Engineer: The target is a fibronectin type III domain-containing protein from the Bacteroidota/Chlorobiota group: MKKNNKENRLLPPANLCANKGDLEGEVNLQWDAVKNANCYVIQKTNRKSKNAWSHIDIVGEARYTVNGLLPDSKYFFRVAAMNGNCQGEWSEEIEKKI

The starting binder is a nanobody, numbered sequentially rather than by an antibody scheme: QVQLQESGGGLVQAGGSLRLSCAASGSISSINFRGWYRQAPGKEREFVAGISSSGYTLYADSVKGRFTISRDNAKNTVYLQMNSLKPEDTAVYYCAVVGTSTTYFNLNNESLYQYWGQGTQVTVSS

Modelled complex:
């Protein structure tokens, strides 16, 4: 079967939300589950460098609690679905001040 | 700077088992995902199995049900239990750690991995 470059198998996760977690330095992330996703890649950055996204984790559910964040700091988060060995497109970035 | 050291490779008959180990040292708090990769003669390096910091595991289709990845955080070591080995599993097996600064997480893209071990030979005879 022939494929061309128009075939994006996984949509960007929608409705990424960030809420204060139960403990200091925690943020609860939640997003809409993506059809055909096996798991999700989660990244953060503090925007000191445009290309300094740090990998947080890979998880099987459409939610994640980030911990260890510095108080009074601003972070950006993004999520992408994965199926097999490759991820789909990144979600919209979401900002959260800790 | 992370150093990775594999061990546990060797020669085994088909149907047998081996357990590979990958010990990490150095700046280990920055390790978010550890994986096993293998390269057979004349072939490209391919993903075998990986484990995330939260314990989520991933497997290549060719090894599902036969290989199990696990970790011991106290020893900073990841293990690959390989059961029901076949001659096509013959390869050099590498441990690798995902780096940063990539737009897409592609397990088969070698540039994703910042640190690699030296490799350990696994040979499965018929």

How does it sit?

Analyst: Every structure and outcome here is computed, and none is measured. The binder's CDR1 and CDR2 lie against the target strand carrying His55, Asp57 and Ile58, with three CDR2 serines hydrogen-bonding to Asp57. CDR3 follows the target loop from Asn85 to Trp90 and sets Phe105 on a largely hydrophobic patch.

Engineer: Binder Leu107 rests on target Asn85, and their backbones share a hydrogen bond. With L107I, is the hold on the target expected to get worse or better?

Analyst: Worse, most likely. Isoleucine still touches Asn85, but the hydrogen bond goes. Branching next to the backbone may disturb the pairing.

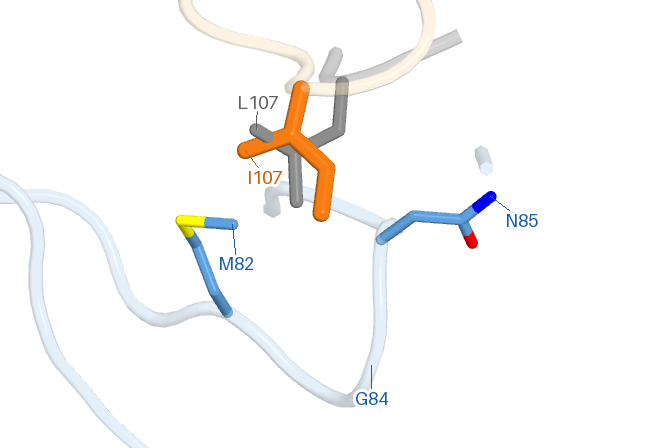
L107I beside target Met82, Gly84 and Asn85, with the old side chain gray, the new one orange and target residues blue. Throughout, dashed lines are the polar contacts of just the one model drawn; the text follows the consensus of the predictions, so the two can differ.

Engineer: Binder Phe105 contacts target Val41, His55, Ile58, Met82 and Gln87, while binder Asn106 touches Cys86. True or false: F105Y with N106F weakens binding.

Analyst: True, it is predicted to weaken. The mutant has no reliable pose, so contacts cannot tell us which change is responsible.

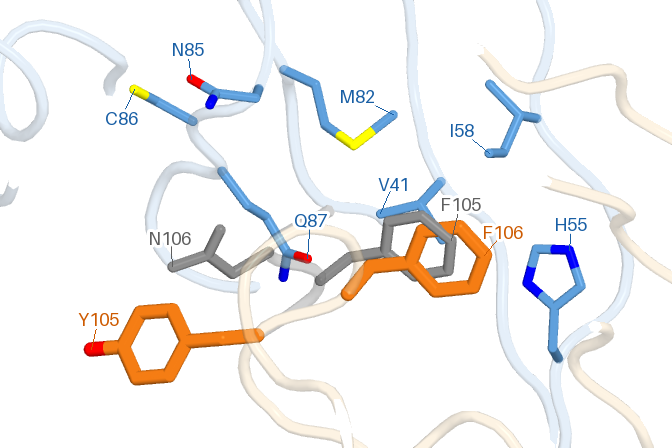
F105Y and N106F near target Val41, His55, Met82, Cys86 and Gln87.

Engineer: Binder Gly99, Thr100 and Thr102 only graze the target around Trp53 to His55, Gln43 and Arg78. Is the G99S, T100P, T102V mutant predicted to bind more strongly?

Analyst: Yes, it appears to, and it becomes the parent. Pro100 forms a backbone hydrogen bond with target His55. Val102 leans on His55, and its backbone bonds to target Gln43. Ser99 makes no lasting contact. A stiffer CDR3 may present its backbone better, though the changes share the credit.

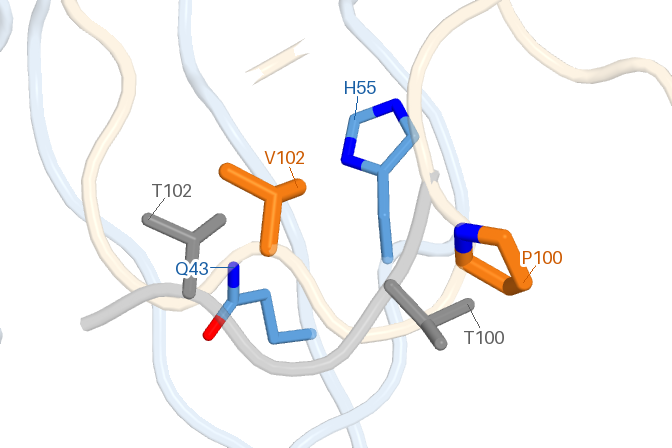
T102V and T100P by target Gln43 and His55, with the old binder laid onto the new pose.

Engineer: Binder Tyr56 bonds to target Asn38's backbone and covers Cys39 and Ile58 to Gly60. Binder Pro100 pairs with His55, and Asn106 touches Cys86. Are Y56M, P100Y and N106K together better or worse?

Analyst: Much worse, most likely. No dependable pose emerges. Disturbing both CDR2 and CDR3 may remove too much support at once.

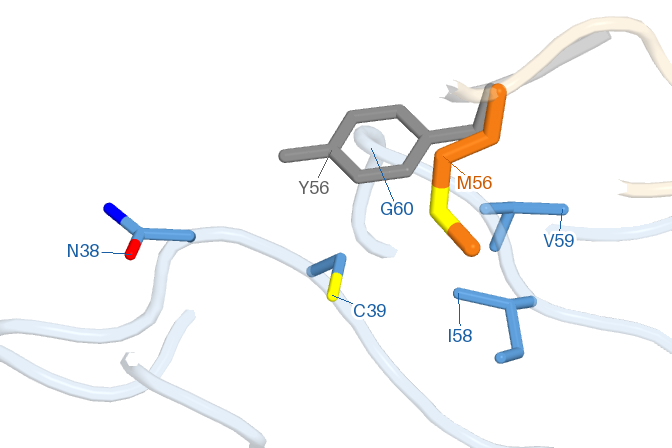
Y56M overlaid on the earlier pose, by target Asn38, Cys39 and Ile58 to Gly60.

Engineer: Binder Tyr56 has those same contacts, and Tyr104 lies on target Gln87. True or false: Y56T with Y104S makes a weaker binder.

Analyst: True, in the prediction. Thr56 bonds to the backbone of target Ile58 and Gly60 but loses Asn38 and Cys39, while Ser104 hardly reaches Gln87. Small side chains probably cannot cover what the rings did.

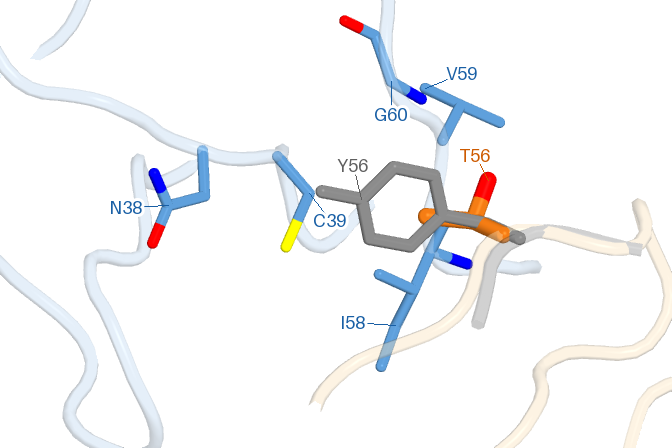
Y56T with target Asn38, Cys39 and Ile58 to Gly60.

Engineer: Binder Thr103's backbone bonds to target Arg78 and Trp90, Tyr104 lies on Gln87, and Asn106 on Cys86. Are T103W, Y104R and N106W together predicted to strengthen binding?

Analyst: No, the mutant appears far weaker and cannot be placed with confidence. Two tryptophans may crowd this closely fitted stretch, but that is a guess.

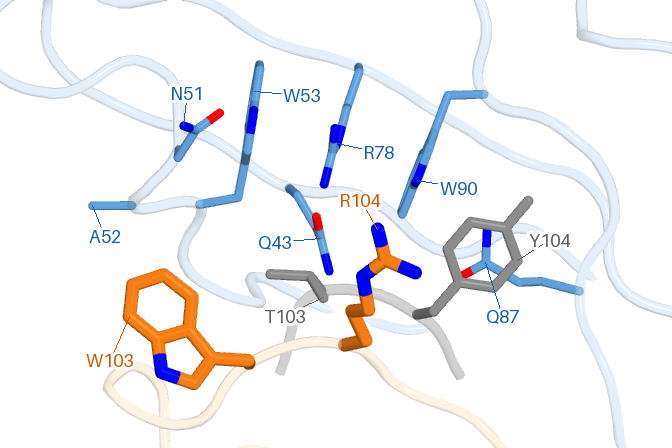
T103W and Y104R overlaid on the earlier pose, near target Trp53, Arg78, Gln87 and Trp90.

Engineer: Binder Asn32 bonds to target His55's backbone, Ser52 bonds to Asp57 and Ile58, and Tyr104 touches Gln87. Do N32F, S52I and Y104I help or hurt?

Analyst: They most likely hurt badly, and the pose is uncertain. All three new side chains are unable to hydrogen-bond, and two are bulkier, which may clash with the target strand.

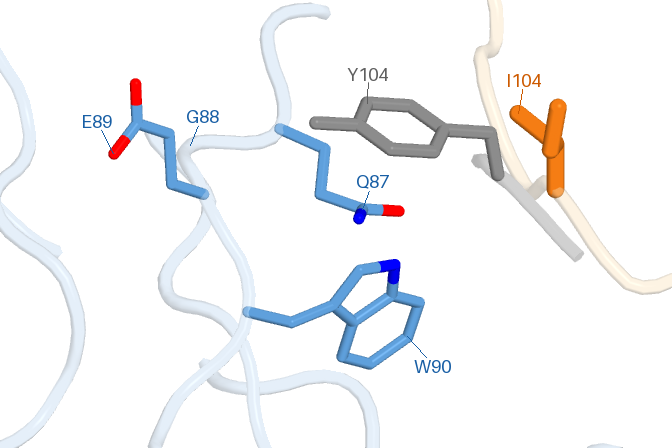
Y104I beside target Gln87 to Trp90.

Engineer: In this parent, binder Val98 has no persistent target contact. True or false: V98L weakens binding.

Analyst: False, predicted binding strengthens, and the change is kept. Leucine reaches target His55, which binder Phe105 stops touching. The extra length plausibly fills a gap.

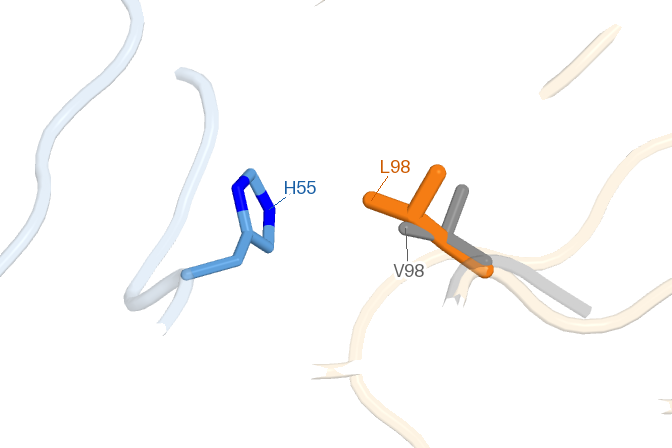
V98L next to target His55.

Engineer: So binder Leu98 now touches target His55. Is L98A predicted to bind more strongly?

Analyst: No, it appears weaker. Alanine falls short of His55, and binder Phe105 resumes that contact. This fits the idea that reach matters here.

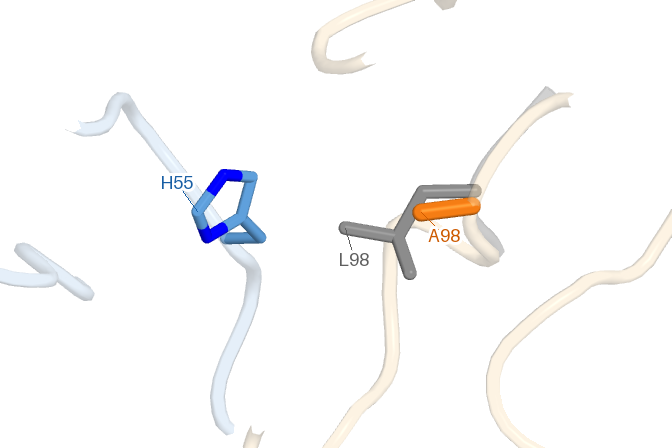
L98A next to target His55.

Engineer: Binder Leu58 touches target Met82. Binder Phe105 covers Val41, Ile58 and Met82 and bonds to Gln87 through its backbone. Is L58P with F105I better or worse?

Analyst: Worse, most likely. Pro58 loses Met82. Ile105 keeps the Gln87 bonds but trades target Ile58 for His55. Binder Ser54 and Tyr56 each lose a hydrogen bond, so proline may be distorting CDR2.

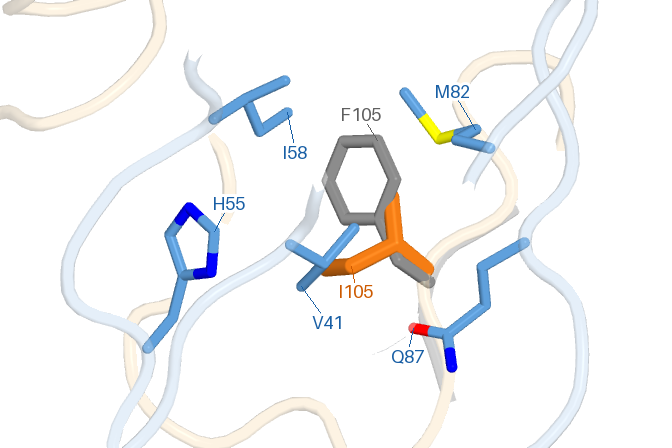
F105I among target Val41, His55, Ile58, Met82 and Gln87.

Engineer: Binder Ile31 has no stable contact, and Leu58 sits on target Met82. True or false: I31N with L58F weakens binding.

Analyst: False, it is expected to strengthen, and this is the new parent. Asn31 touches target Ile56, while Phe58 spans target Cys39, Ile58 and Met82. The broader ring seems suited to that hydrophobic surface, though either change could drive the gain.

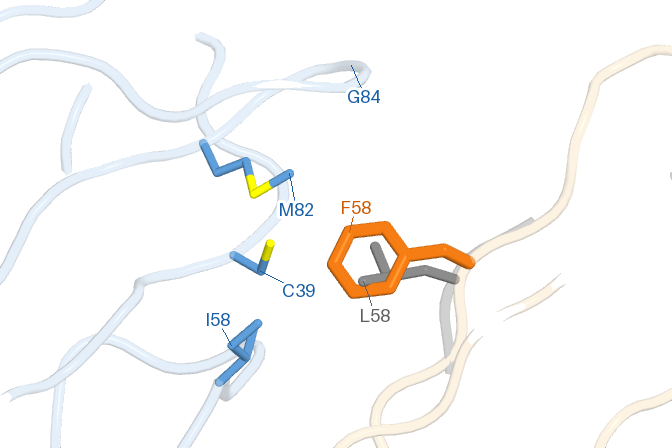
L58F by target Cys39, Ile58, Met82 and Gly84.

Engineer: Binder Ser54 hydrogen-bonds to target Asp57 and the backbone of Ile58. Is S54A predicted to bind more strongly?

Analyst: No, it appears comparable, so the parent stays. Only the bond from its backbone to Asp57 survives. The hydroxyl seems dispensable, perhaps because neighboring serines also engage Asp57.

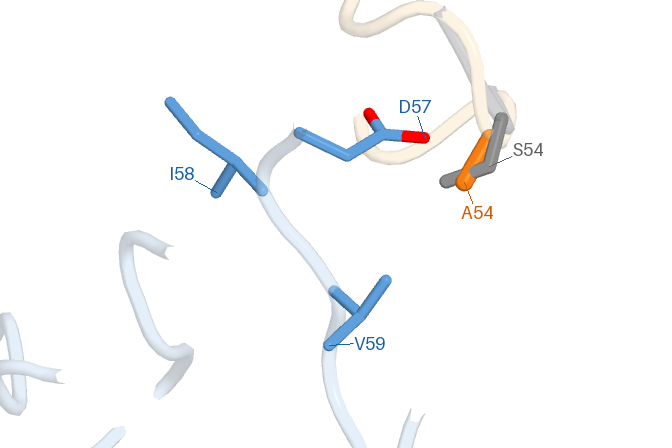
S54A with target Asp57, Ile58 and Val59.

Engineer: Binder Tyr56 bonds to target Asn38 and covers Cys39, Ile58 and Gly60. Is Y56D alone better or worse?

Analyst: Far worse, most likely. Aspartate touches only target Val59, and binder Phe58 and Leu107 both lose target Met82. A short, charged group is probably a poor substitute for a ring on this surface.

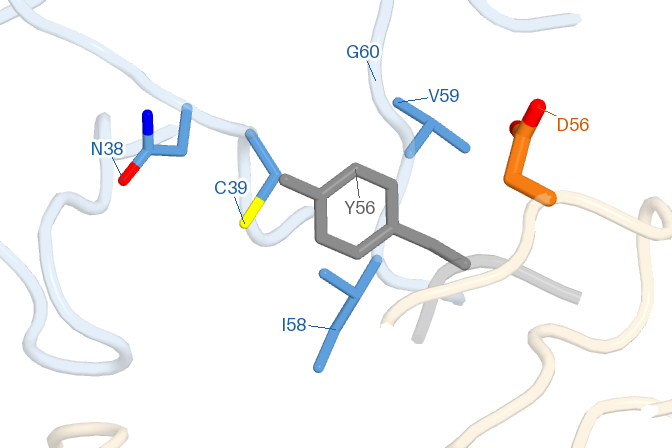
Y56D near target Asn38, Cys39 and Ile58 to Gly60.

Engineer: Binder Ser101 brushes target Trp53, and Asn106 brushes Asn85 and Cys86. True or false: S101M with N106Q weakens binding.

Analyst: False; predicted binding barely shifts, and neither is kept. Met101 reaches target Ala52 and Gln106 rests on Cys86, but binder Leu107 loses target Met82. These peripheral gains may be small or offset.

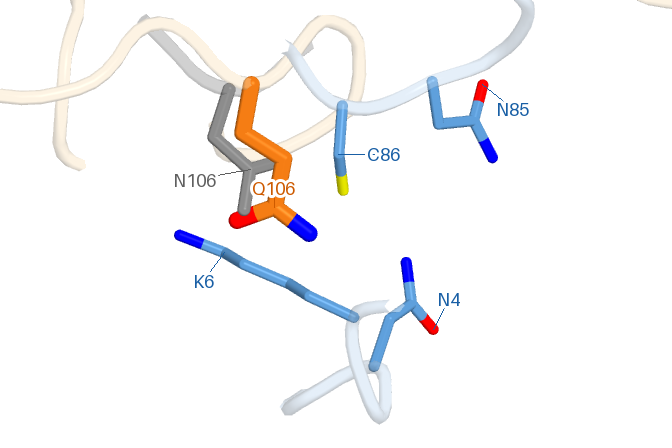
N106Q near target Asn4, Lys6, Asn85 and Cys86.

Engineer: Binder Phe33 sits on target Ile58, while Tyr104 lies on Gln87 and bonds to its backbone. Is F33Q with Y104N expected to bind more strongly?

Analyst: No, it appears much weaker. Gln33 scarcely touches the target, and Asn104 leaves Gln87 for a hydrogen bond to Trp90. Binder Phe58 also loses target Cys39 and Met82, suggesting the aromatic residues support one another.

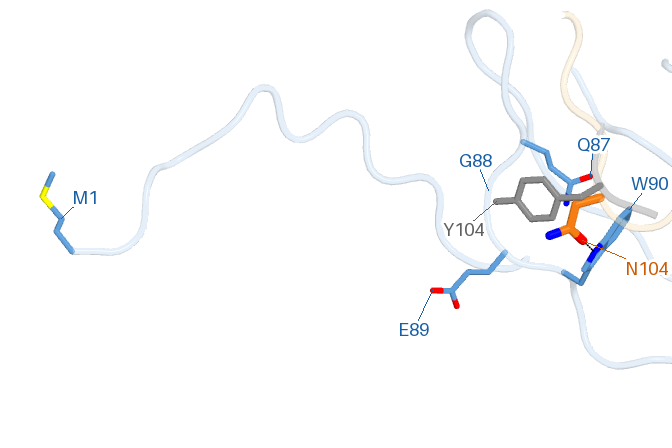
Y104N with target Met1 and Gln87 to Trp90.

Engineer: Binder Ser52 bonds to target Asp57 and Ile58, Phe105 occupies its patch, and Leu112 has no regular contact. Are S52A, F105I and L112D better or worse?

Analyst: Most likely neither, so the parent stands. Ala52 still touches target Ile58, Ile105 keeps Val41 and Gln87, and Asp112 stays clear. New hydrogen bonds, from binder Ser53 to Asp57 and Asn108 to Asn85, may offset the lost contacts.

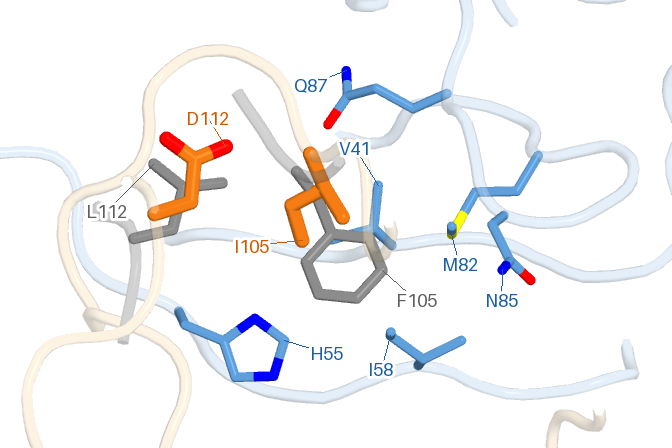
F105I and L112D, with target Val41, His55, Ile58, Met82, Asn85 and Gln87.

Engineer: Binder Tyr56 bridges target Asn38, Cys39, Ile58 and Gly60, and Asn108 touches Asn85. True or false: Y56I with N108Y weakens binding.

Analyst: True, by the prediction. Tyr108 bonds to target Asn85. The new isoleucine keeps target Cys39 and Ile58 and adds Val59, but loses Asn38 and Gly60. Hydrophobic contact may replace only part of what tyrosine offers.

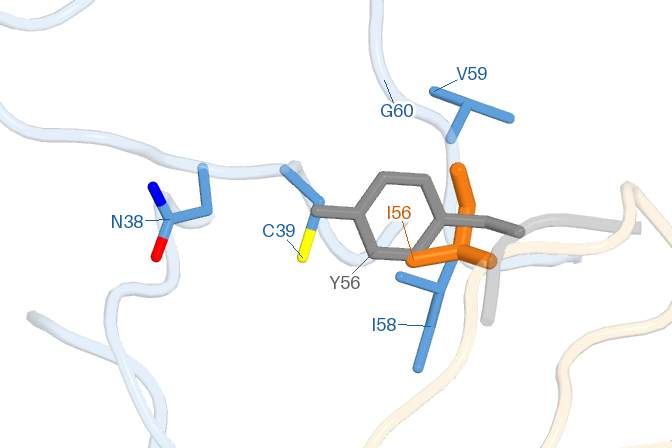
Y56I near target Asn38, Cys39 and Ile58 to Gly60.

Engineer: Starting again from binder Tyr56, with its Asn38 bond and ring contacts, is Y56N predicted to bind more strongly?

Analyst: No, it appears far weaker. Asparagine bonds to target Ile58's backbone and touches Val59, leaving Asn38 and Cys39. Since it is neutral, the missing tyrosine probably explains this and Y56D better than charge does.

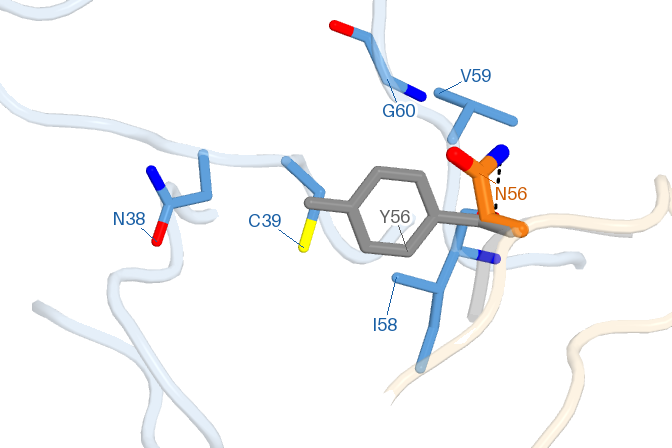
Y56N near target Asn38, Cys39 and Ile58 to Gly60.

Engineer: Binder Phe105 covers target Val41, Ile58 and Met82, with backbone bonds to Gln87. Is F105Y alone better or worse?

Analyst: Better, most likely, and it is kept. Tyrosine retains Val41 and the Gln87 bonds, gives up Ile58 and Met82, touches Trp90, and hydrogen-bonds to target Gln43 and His55. Its hydroxyl apparently finds polar partners at the patch's edge. The earlier loss with F105Y may therefore reflect N106F or the different parent.

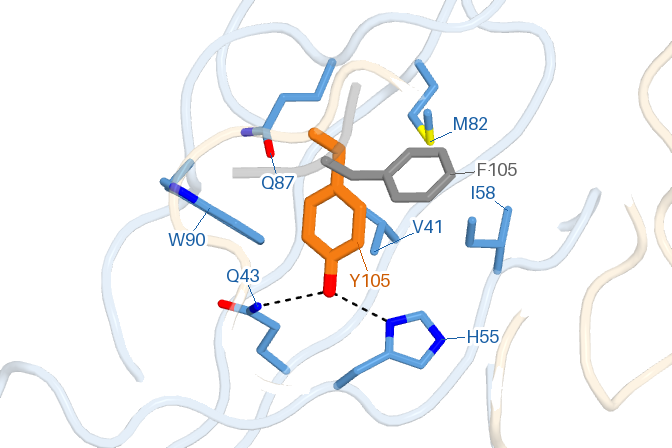
F105Y among target Val41, Gln43, His55, Gln87 and Trp90.

Engineer: Which design is best overall?

Analyst: That mutant, which carries I31N, L58F, V98L, G99S, T100P, T102V and F105Y. It has a confidently modelled interface and is predicted to bind far better than the start: QVQLQESGGGLVQAGGSLRLSCAASGSISSNNFRGWYRQAPGKEREFVAGISSSGYTFYADSVKGRFTISRDNAKNTVYLQMNSLKPEDTAVYYCAVLSPSVTYYNLNNESLYQYWGQGTQVTVSS

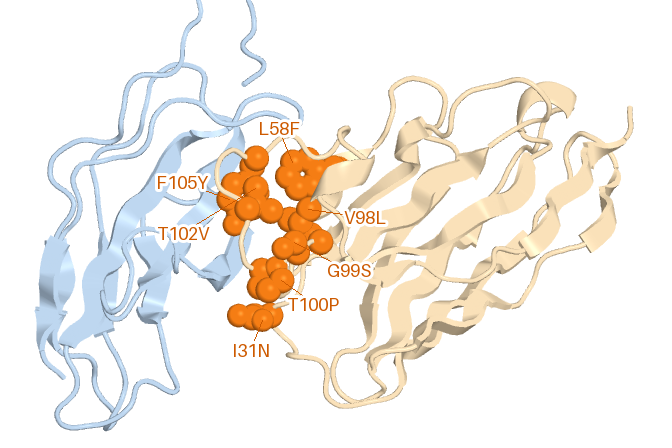
The final complex, with the target pale blue, the binder pale orange and side chains that differ from the start as orange spheres.

Engineer: What does this target want from a binder?

Analyst: The predictions favor aromatic side chains around target Cys39 and Ile58. Binder Tyr56 has the clearest support, combining a ring with a bond to target Asn38. Phe33 and Phe58 flank it, though neither is changed alone. Small residues at binder 52 to 54 suit target Asp57, and not every hydroxyl is needed.

In CDR3, they favor Tyr105, whose ring covers target Val41 while it hydrogen-bonds to Gln43 and His55, with Tyr104 alongside. Backbone bonds run from binder Pro100, Val102, Thr103, Tyr105 and Leu107 to target His55, Gln43, Trp90, Gln87 and Asn85, respectively. Leucine is preferred at binder 98, although its His55 contact is absent from the final model.

They disfavor short polar residues at binder 56, alanine at 98 and isoleucine at 107. Combinations that put proline at 58, large rings at 103 or 106, or bulk at 32 and 52 also fare poorly, though no single change there can be blamed.